# Antibody variants against an AraC-family regulator from Chitinophaga

The target is an AraC-family transcriptional regulator from Chitinophaga, possibly a single domain of it. The binder, an antibody Fv, is modelled on a mostly helical site.

Target sequence: MPVKKTSQDTIRSVGAYIAAHPERRFTIVELSLHFHIRTTALKAAFKAEFGVTIHQYHLQVSMQKARQHLEAGQQVKETALQFGYRHIGNFSRAFKKVHNTPPEAHKQ

Starting design: VH: EVKLVESEGGLVQPGSSMKFSCTASGFTFSNNWMAWVRQVPGKGLEWVANINPDSSSIDYLDSLKSRFIISRDNAKNILYLQMSSLKSEDTATYYCARRWFIILLDYWGQGTTLTVSS VL: DIVMTQSQKFMSTSVGDRVSVTCKASQNVLKYLAWYQQKPGQSPKALIYSADFRESGVPDRFTGSGSGTDFTLTINNVQSEDLAYFCQQYSSRKLTFGGGTKLEIK

Backbone model:
Amino acid sequence: MPVKKTSQDTIRSVGAYIAAHPERRFTIVELSLHFHIRTTALKAAFKAEFGVTIHQYHLQVSMQKARQHLEAGQQVKETALQFGYRHIGNFSRAFKKVHNTPPEAHKQ
Amino acid sequence: EVKLVESEGGLVQPGSSMKFSCTASGFTFSNNWMAWVRQVPGKGLEWVANINPDSSSIDYLDSLKSRFIISRDNAKNILYLQMSSLKSEDTATYYCARRWFIILLDYWGQGTTLTVSS
Amino acid sequence: DIVMTQSQKFMSTSVGDRVSVTCKASQNVLKYLAWYQQKPGQSPKALIYSADFRESGVPDRFTGSGSGTDFTLTINNVQSEDLAYFCQQYSSRKLTFGGGTKLEIK
């Protein structure tokens, strides 16, 4: 029996879906169900297409959007909550991992 | 401030080899994908290669794959491009660039010019 | 291979004008499209990514739009420093640039 195929178009759509919802957390299982792709195949095909894991991709997308909110004048604490961080320190670590600077450096 | 500085360019004969370096500062170099892009005088931009943080994923423009090698030294914050069997069509300004988001080259060096002519 | 076509190599314009630079992909690239500006004697500068997201520090007179195969960079209030614009697509970790559009400022 043929293994369920994962097309390049489907995996690119996964990437677009994640990018369209930068504040939302996604599990691998949720994406698997939404796109009808087995979790192992999803991880492998995503890494092959984008060169990063789904988690790395989402972190980059979410912290890019977070930076835009900070540059528009949103407070660091409010931004952290918007992106699902209950503790401002965890948000700051995630932000620094992506941007190499603390969130406070990006306020207007 | 992010800063990317390419090594000095040069004039070489066809068939020669040359190696460019790019010194990075102002960011955590070892956490970032890096790329080389070239620009032929009077023409558009052409992506050459990219490399991920630990050098486990390297991609080349297909036509250059057999002659060009991208590499990096994370301890020294240097990106390299080794070019061999150079041809006149390799004449271009070569840019070191940071790949910030998977589709964006958000910082570029000043460029360094390679001229390949007899 | 995906070919990115900027059909207008040159566009004549004046300071203060509104111009639209177009970019066409030979295949559907969804929103995996970036725009760059290049001024004389300078390296390219990132303007727009994901088709319509402005990079940090880019003035709002630059607006990206489109998806799939047809993309537009709209420049309001053209300045004397606005010179050349390139689109770029992403697929399978590889990048392809359009041929560029140069503004000829009167």
């Amino acid at each position: 029996m043929p293994v369920k195929k994962t097309s390049q178009d489907t995996i690119r759509s996964v990437g677009a879906y994640i990018a369209a919802h930068p504040e939302r957390r996604f599990t691998i299982v949720e994406l698997s169900l939404h796109f009808h792709i087995r979790t192992t195949a999803l991880k492998a095909a995503f890494k092959a297409e984008f060169g990063v894991t789904i988690h790395q991709y989402h972190l980059q997308v979410s912290m890019q959007k977070a930076r835009q909110h900070l540059e528009a004048g949103q407070q660091v604490k409010e931004t952290a909550l918007q992106f699902g961080y209950r503790h401002i320190g965890n948000f700051s670590r995630a932000f620094k991992k992506v941007h190499n600077t603390p969130p406070e450096a990006h306020k207007q | 401030e992010v800063k990317l500085v390419e090594s000095e360019g040069g004039l070489v004969q066809p068939g020669s080899s040359m190696k460019f370096s790019c010194t990075a500062s102002g960011f955590t170099f070892s956490n970032n994908w890096m790329a080389w892009v070239r620009q032929v005088p009077g023409k558009g931009l052409e992506w050459v290669a990219n490399i991920n943080p630990d050098s486990s994923s390297i991609d080349y423009l297909d036509s250059l794959k057999s002659r060009f090698i991208i590499s990096r030294d994370n301890a020294k914050n240097i990106l390299y491009l080794q070019m061999s069997s150079l041809k006149s069509e390799d004449t271009a300004t070569y840019y070191c660039a940071r790949r910030w988001f998977i589709i964006l080259l958000d910082y570029w060096g000043q460029g360094t010019t390679l001229t390949v002519s007899s | 291979d995906i070919v990115m076509t900027q059909s207008q190599k040159f566009m004549s314009t004046s300071v203060g004008d509104r111009v639209s630079v177009t970019c066409k992909a030979s295949q559907n690239v969804l929103k995996y499209l970036a725009w760059y500006q290049q001024k004389p004697g300078q390296s390219p500068k990132a303007l727009i990514y994901s088709a319509d997201f402005r990079e940090s520090g880019v003035p709002d007179r630059f607006t990206g739009s489109g998806s799939g195969t047809d993309f537009t960079l709209t420049i309001n209030n053209v300045q004397s420093e606005d010179l050349a614009y390139f689109c770029q697509q992403y697929s399978s970790r590889k990048l392809t640039f359009g041929g560029g559009t140069k503004l000829e400022i009167k």

Binder residues carry the prefix H: (heavy chain) or L: (light chain), and unprefixed residues belong to the target. Numbering is sequential along each chain.

The site spans Gln8 to Ala16, Lys47 to Val52, Tyr57 to Glu71, and Val98 to Asn100, with Gly51, Val52 and Asn100 in loops. All structures and effects described here are computational predictions, and real binding may differ. Each mutant is built on and compared with the baseline, the best design so far.

## Mutant 1

L:Tyr32→Phe in CDR-L1 is paired with L:Ser91→Arg in CDR-L3. The tyrosine hydrogen-bonds to the backbone of Arg12 and Ala16 and rests against Arg12 and Phe50, while the serine hydrogen-bonds to Gln8 and Arg12. The mutant is predicted to bind far worse and has no reliable placement. Losing the tyrosine hydroxyl or bringing positive charge near Arg12 could each be responsible.

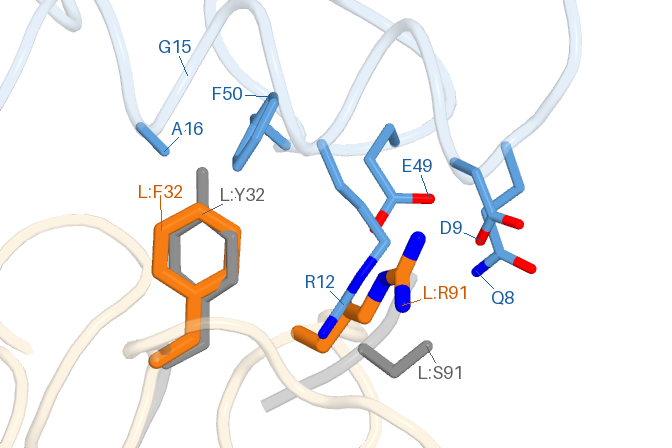
L:Tyr32→Phe and L:Ser91→Arg are overlaid on the baseline pose, with old side chains gray, new ones orange, and target residues, including Gln8, Arg12 and Phe50, blue. In every panel, a dashed line is a polar contact in that particular model; the text follows the consensus of the predictions, so the two can differ.

## Mutant 2

L:Asn28→Asp alters a CDR-L1 residue that grazes Arg12, and L:Ser56→Glu replaces a CDR-L2 hydrogen-bond partner of Glu71. Together they are predicted to be harmful. The new contacts are uncertain, but repulsion between L:Glu56 and Glu71 is plausible.

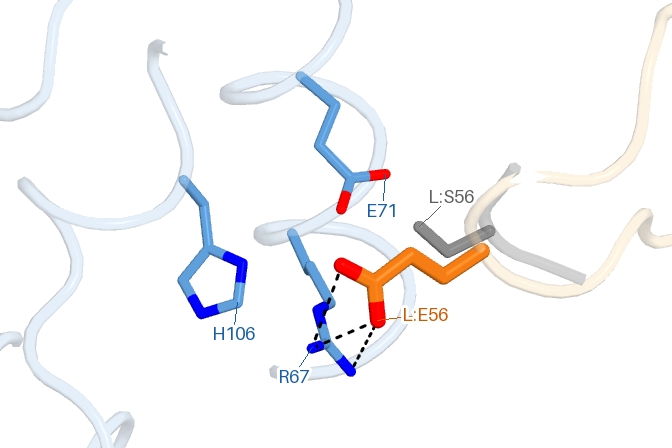
L:Ser56→Glu is shown with Arg67, Glu71 and His106.

## Mutant 3

L:Tyr90→Arg replaces a CDR-L3 residue that lies against Phe50, hydrogen-bonds to the backbone of Glu49 and Phe50, and bonds to Arg12 through its own backbone. Predicted binding is far worse, with no dependable pose. A flexible, charged side chain probably suits Phe50 poorly.

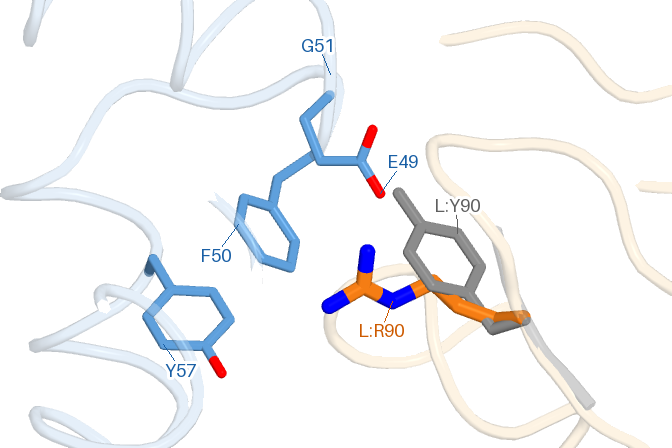
L:Tyr90→Arg is overlaid on the baseline pose near Glu49, Phe50 and Tyr57.

## Mutant 4

L:Tyr32→Ser removes the ring that meets Arg12 and Phe50, and the framework change L:Tyr49→Asn removes one touching Gln64. This pair is predicted to be very harmful, leaving the interface unresolved. Both smaller residues likely leave gaps, though their effects cannot be separated.

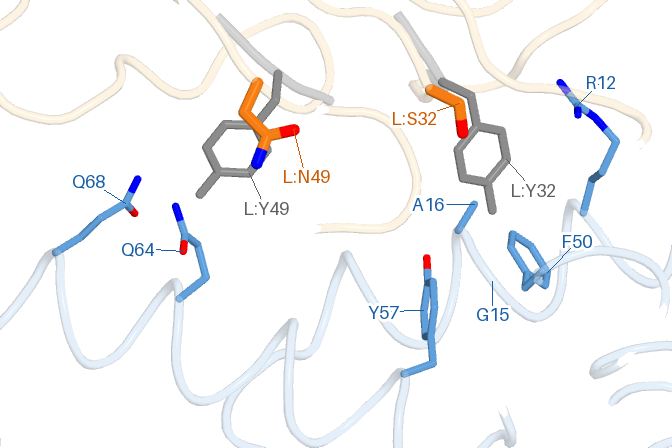
L:Tyr32→Ser and L:Tyr49→Asn are overlaid on the baseline pose near Arg12, Phe50 and Gln64.

## Mutant 5

L:Arg93→Trp changes a CDR-L3 residue that hydrogen-bonds to the Ala48 backbone, pairs backbone to backbone with Glu49, and touches Phe50 and Gly51. The mutant is predicted to bind worse. Its pose is uncertain, but a rigid ring may fit this helix end less well than flexible arginine.

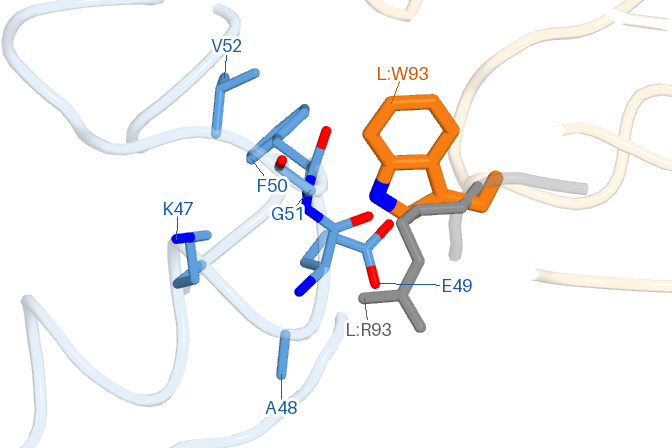
L:Arg93→Trp is overlaid on the baseline pose beside Lys47 through Val52.

## Mutant 6

H:Ile102→Tyr enlarges a CDR-H3 residue touching Phe50 and Tyr57, while L:Tyr32→Trp enlarges the partner of Arg12, Ala16 and Phe50. Much worse binding is predicted, and no convincing complex emerges. Crowding around Phe50 and loss of the L:Tyr32 hydroxyl are both possible causes.

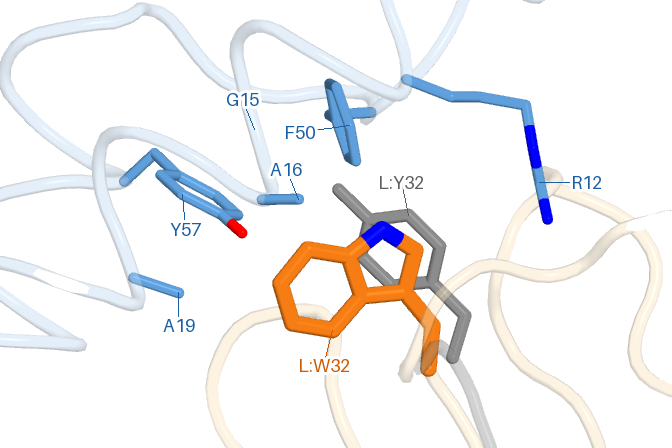
L:Tyr32→Trp is overlaid on the baseline pose near Arg12, Ala16 and Phe50.

## Mutant 7

L:Tyr90→Phe removes the hydroxyl that bonds to the Glu49 and Phe50 backbone. The change is predicted to be helpful and enters the baseline. Phenylalanine keeps the Phe50 contact and the hydrogen bond from its own backbone to Arg12. The ring appears to be what matters, and the hydroxyl's bonds may not repay the cost of shedding water.

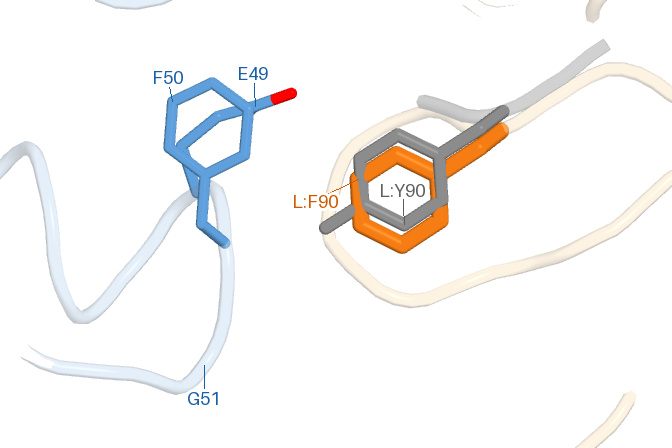
L:Tyr90→Phe is shown with Glu49, Phe50 and Gly51.

## Mutant 8

L:Tyr32→Phe removes the hydroxyl directed at the Arg12 and Ala16 backbone, and L:Ser91→Tyr replaces the small partner of Gln8 and Arg12. The mutant is predicted to bind far worse and cannot be placed reliably. The change shared with mutant 1 casts suspicion on the missing hydroxyl, but both mutants also put a bulky residue in place of L:Ser91.

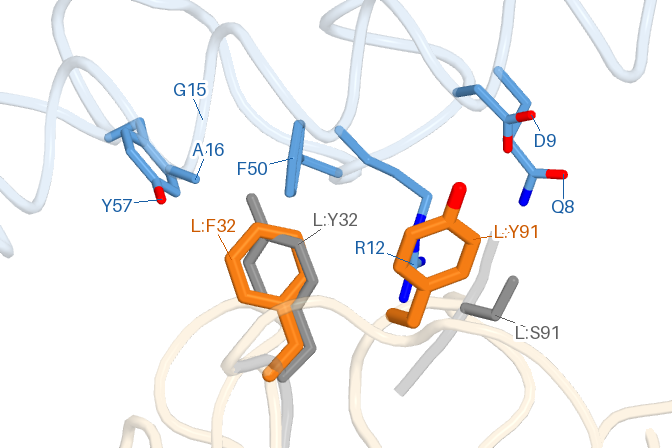
L:Tyr32→Phe and L:Ser91→Tyr are overlaid on the baseline pose near Gln8, Arg12 and Phe50.

## Mutant 9

L:Leu30→Asp puts an acid where a CDR-L1 leucine leans on Arg12. It is predicted to be very harmful, and its contacts are unresolved. Although a salt bridge might seem attractive, nonpolar contact along the arginine side chain may be worth more.

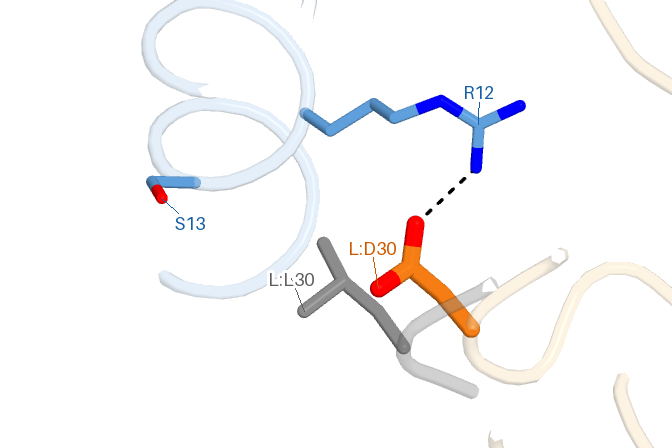
L:Leu30→Asp is shown with Arg12 and Ser13.

## Mutant 10

L:Tyr32→Glu alone replaces the residue bridging Arg12, Ala16 and Phe50. Predicted binding is far worse, without a trustworthy pose. A carboxylate presumably cannot reproduce the ring's packing or donate a hydrogen bond to the target backbone.

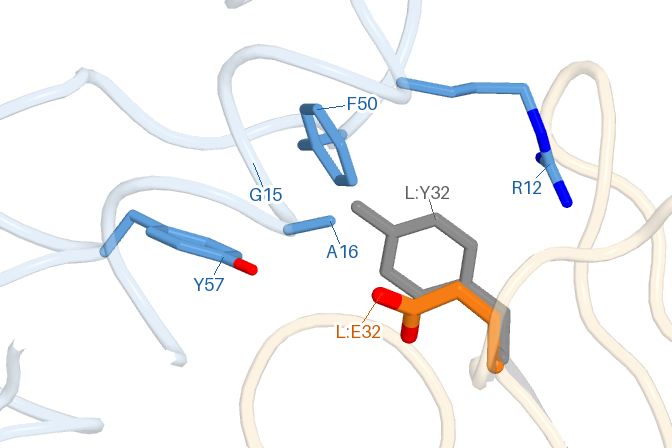
L:Tyr32→Glu is overlaid on the baseline pose near Arg12, Ala16 and Phe50.

## Mutant 11

H:Ile102→Pro accompanies L:Phe53→Asn in CDR-L2. In the baseline, the isoleucine touches Phe50, Val52 and Tyr57, and the phenylalanine only brushes Gln68. This mutant is predicted to bind better and becomes the baseline.

The proline rests on Tyr57, and the asparagine makes no consistent contact. Elsewhere, H:Thr28 gains a hydrogen bond to Asn100, and H:Trp100 gains one to Gln64 as L:Tyr49 loses its own to that residue. Proline may steady CDR-H3, but neither change can be credited alone.

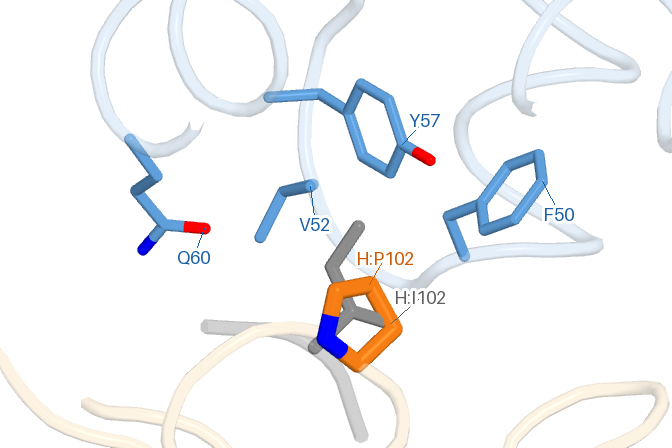
H:Ile102→Pro is shown with Phe50, Val52, Tyr57 and Gln60.

## Mutant 12

L:Leu30→Gln and L:Phe90→Lys replace nonpolar side chains lying against Arg12 and Phe50, respectively. The combination is predicted to be very harmful. No clear pose emerges, but the result agrees with mutants 3 and 9 in suggesting that these positions need hydrophobic surface.

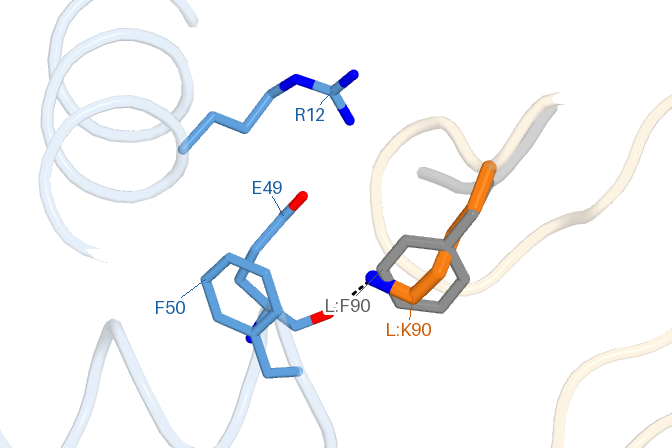
L:Phe90→Lys is shown with Arg12, Glu49 and Phe50.

## Mutant 13

H:Ser57→Ile changes a CDR-H2 residue with no persistent target contact, and L:Val29→Ile changes a CDR-L1 residue that skims Arg12. Better binding is predicted, and both join the baseline. H:Ile57 now lies against Gly51, while L:Ile29 still hardly reaches Arg12. Covering the glycine is a plausible source of the gain, although neither change is tested separately.

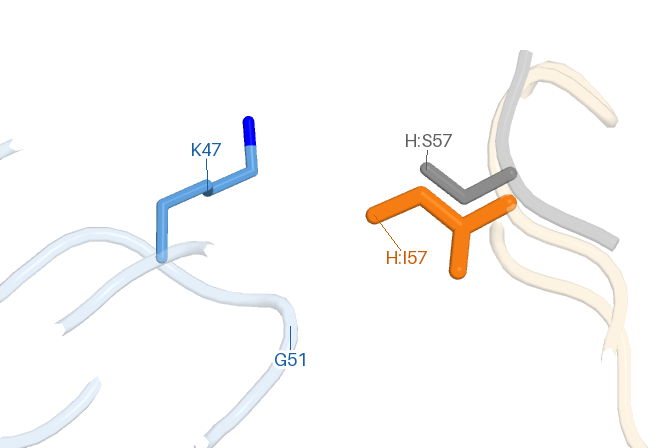
H:Ser57→Ile is shown with Lys47 and Gly51.

## Mutant 14

L:Tyr32→Asp substitutes a short acid for the tyrosine contacting Arg12, Ala16 and Phe50. The mutant is predicted to bind far worse, and its placement is uncertain. As with glutamate, a negative charge near Arg12 apparently cannot make up for the ring and hydroxyl.

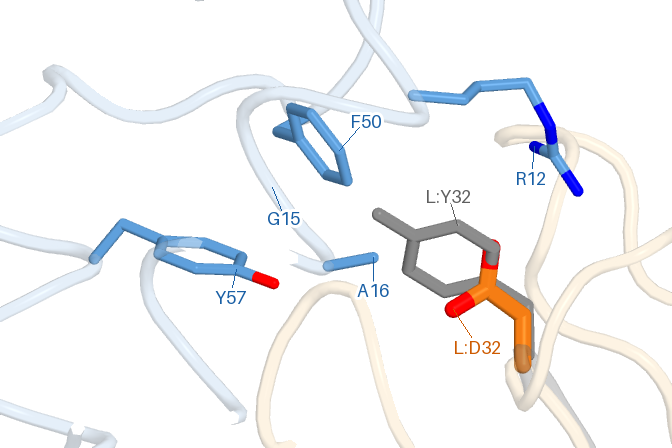
L:Tyr32→Asp is overlaid on the baseline pose near Arg12, Ala16 and Phe50.

## Mutant 15

L:Ile29→Thr alters a marginal contact with Arg12, and L:Arg93→Tyr replaces the partner of Ala48, Glu49 and Gly51. These changes are predicted to be very harmful and give no reliable interface. An aromatic ring may again substitute poorly for L:Arg93, and threonine could also unsettle CDR-L1.

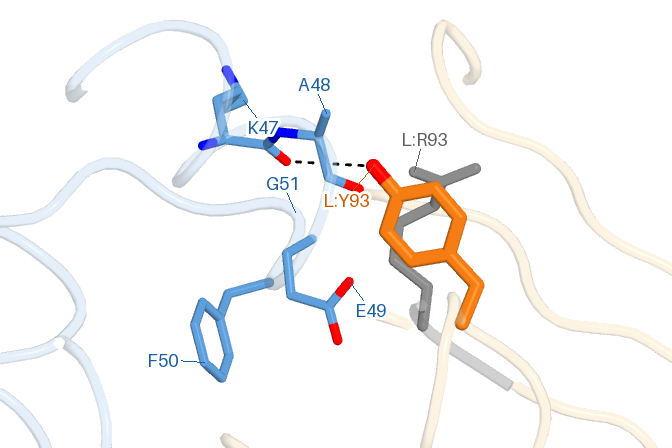
L:Arg93→Tyr is shown beside Lys47 through Gly51.

## Final design

Mutant 13 is the best overall and is predicted to bind far better than the starting design. It carries H:Ser57→Ile, H:Ile102→Pro, L:Val29→Ile, L:Phe53→Asn and L:Tyr90→Phe, and its interface is modelled with confidence.

Final sequence: VH: EVKLVESEGGLVQPGSSMKFSCTASGFTFSNNWMAWVRQVPGKGLEWVANINPDSSIIDYLDSLKSRFIISRDNAKNILYLQMSSLKSEDTATYYCARRWFPILLDYWGQGTTLTVSS VL: DIVMTQSQKFMSTSVGDRVSVTCKASQNILKYLAWYQQKPGQSPKALIYSADNRESGVPDRFTGSGSGTDFTLTINNVQSEDLAYFCQQFSSRKLTFGGGTKLEIK

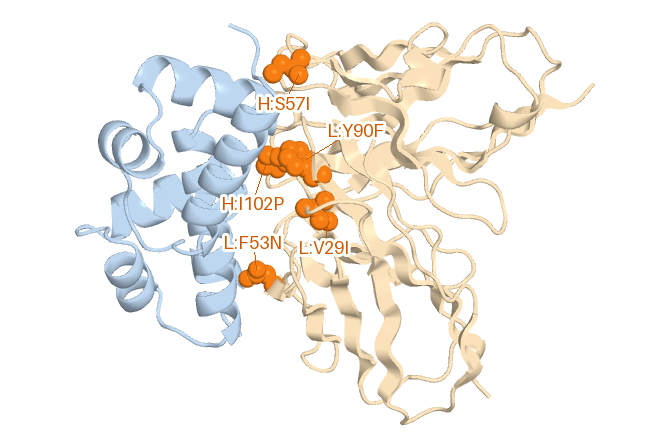
The final complex shows the target in pale blue and the binder in pale orange, with side chains that differ from the start as orange spheres.

## What the predictions favor

The predictions favor aromatic and nonpolar contact around Arg12, Phe50 and Gly51. L:Tyr32 supplies both a ring and hydrogen bonds to the target backbone, and every mutant lacking it fares far worse. L:Leu30 covers Arg12, and L:Phe90 meets Phe50 without needing a hydroxyl. In the final model, compact H:Pro102 touches Phe50 and Tyr57, while H:Ile57 joins H:Trp33 over Gly51, although the evidence for the proline and isoleucine comes from paired changes.

Around this core, the favored designs keep L:Arg93 at the Ala48 and Glu49 backbone, along with small hydrogen-bonding residues: L:Ser91 by Gln8, and L:Ser56 by Arg67 and Glu71. Further contacts are modelled but untested, including H:Trp100 with Val98 and His99, H:Phe101 with Tyr57 and Gln60, and L:Ser92 with Gln8 and Glu49.

The predictions disfavor acids in place of L:Leu30 or L:Tyr32 despite the nearby Arg12, basic residues in place of L:Phe90, and aromatic replacements for L:Arg93. Paired changes also argue, less firmly, against bulk at L:Ser91 or H:Pro102 and against an acid facing Glu71.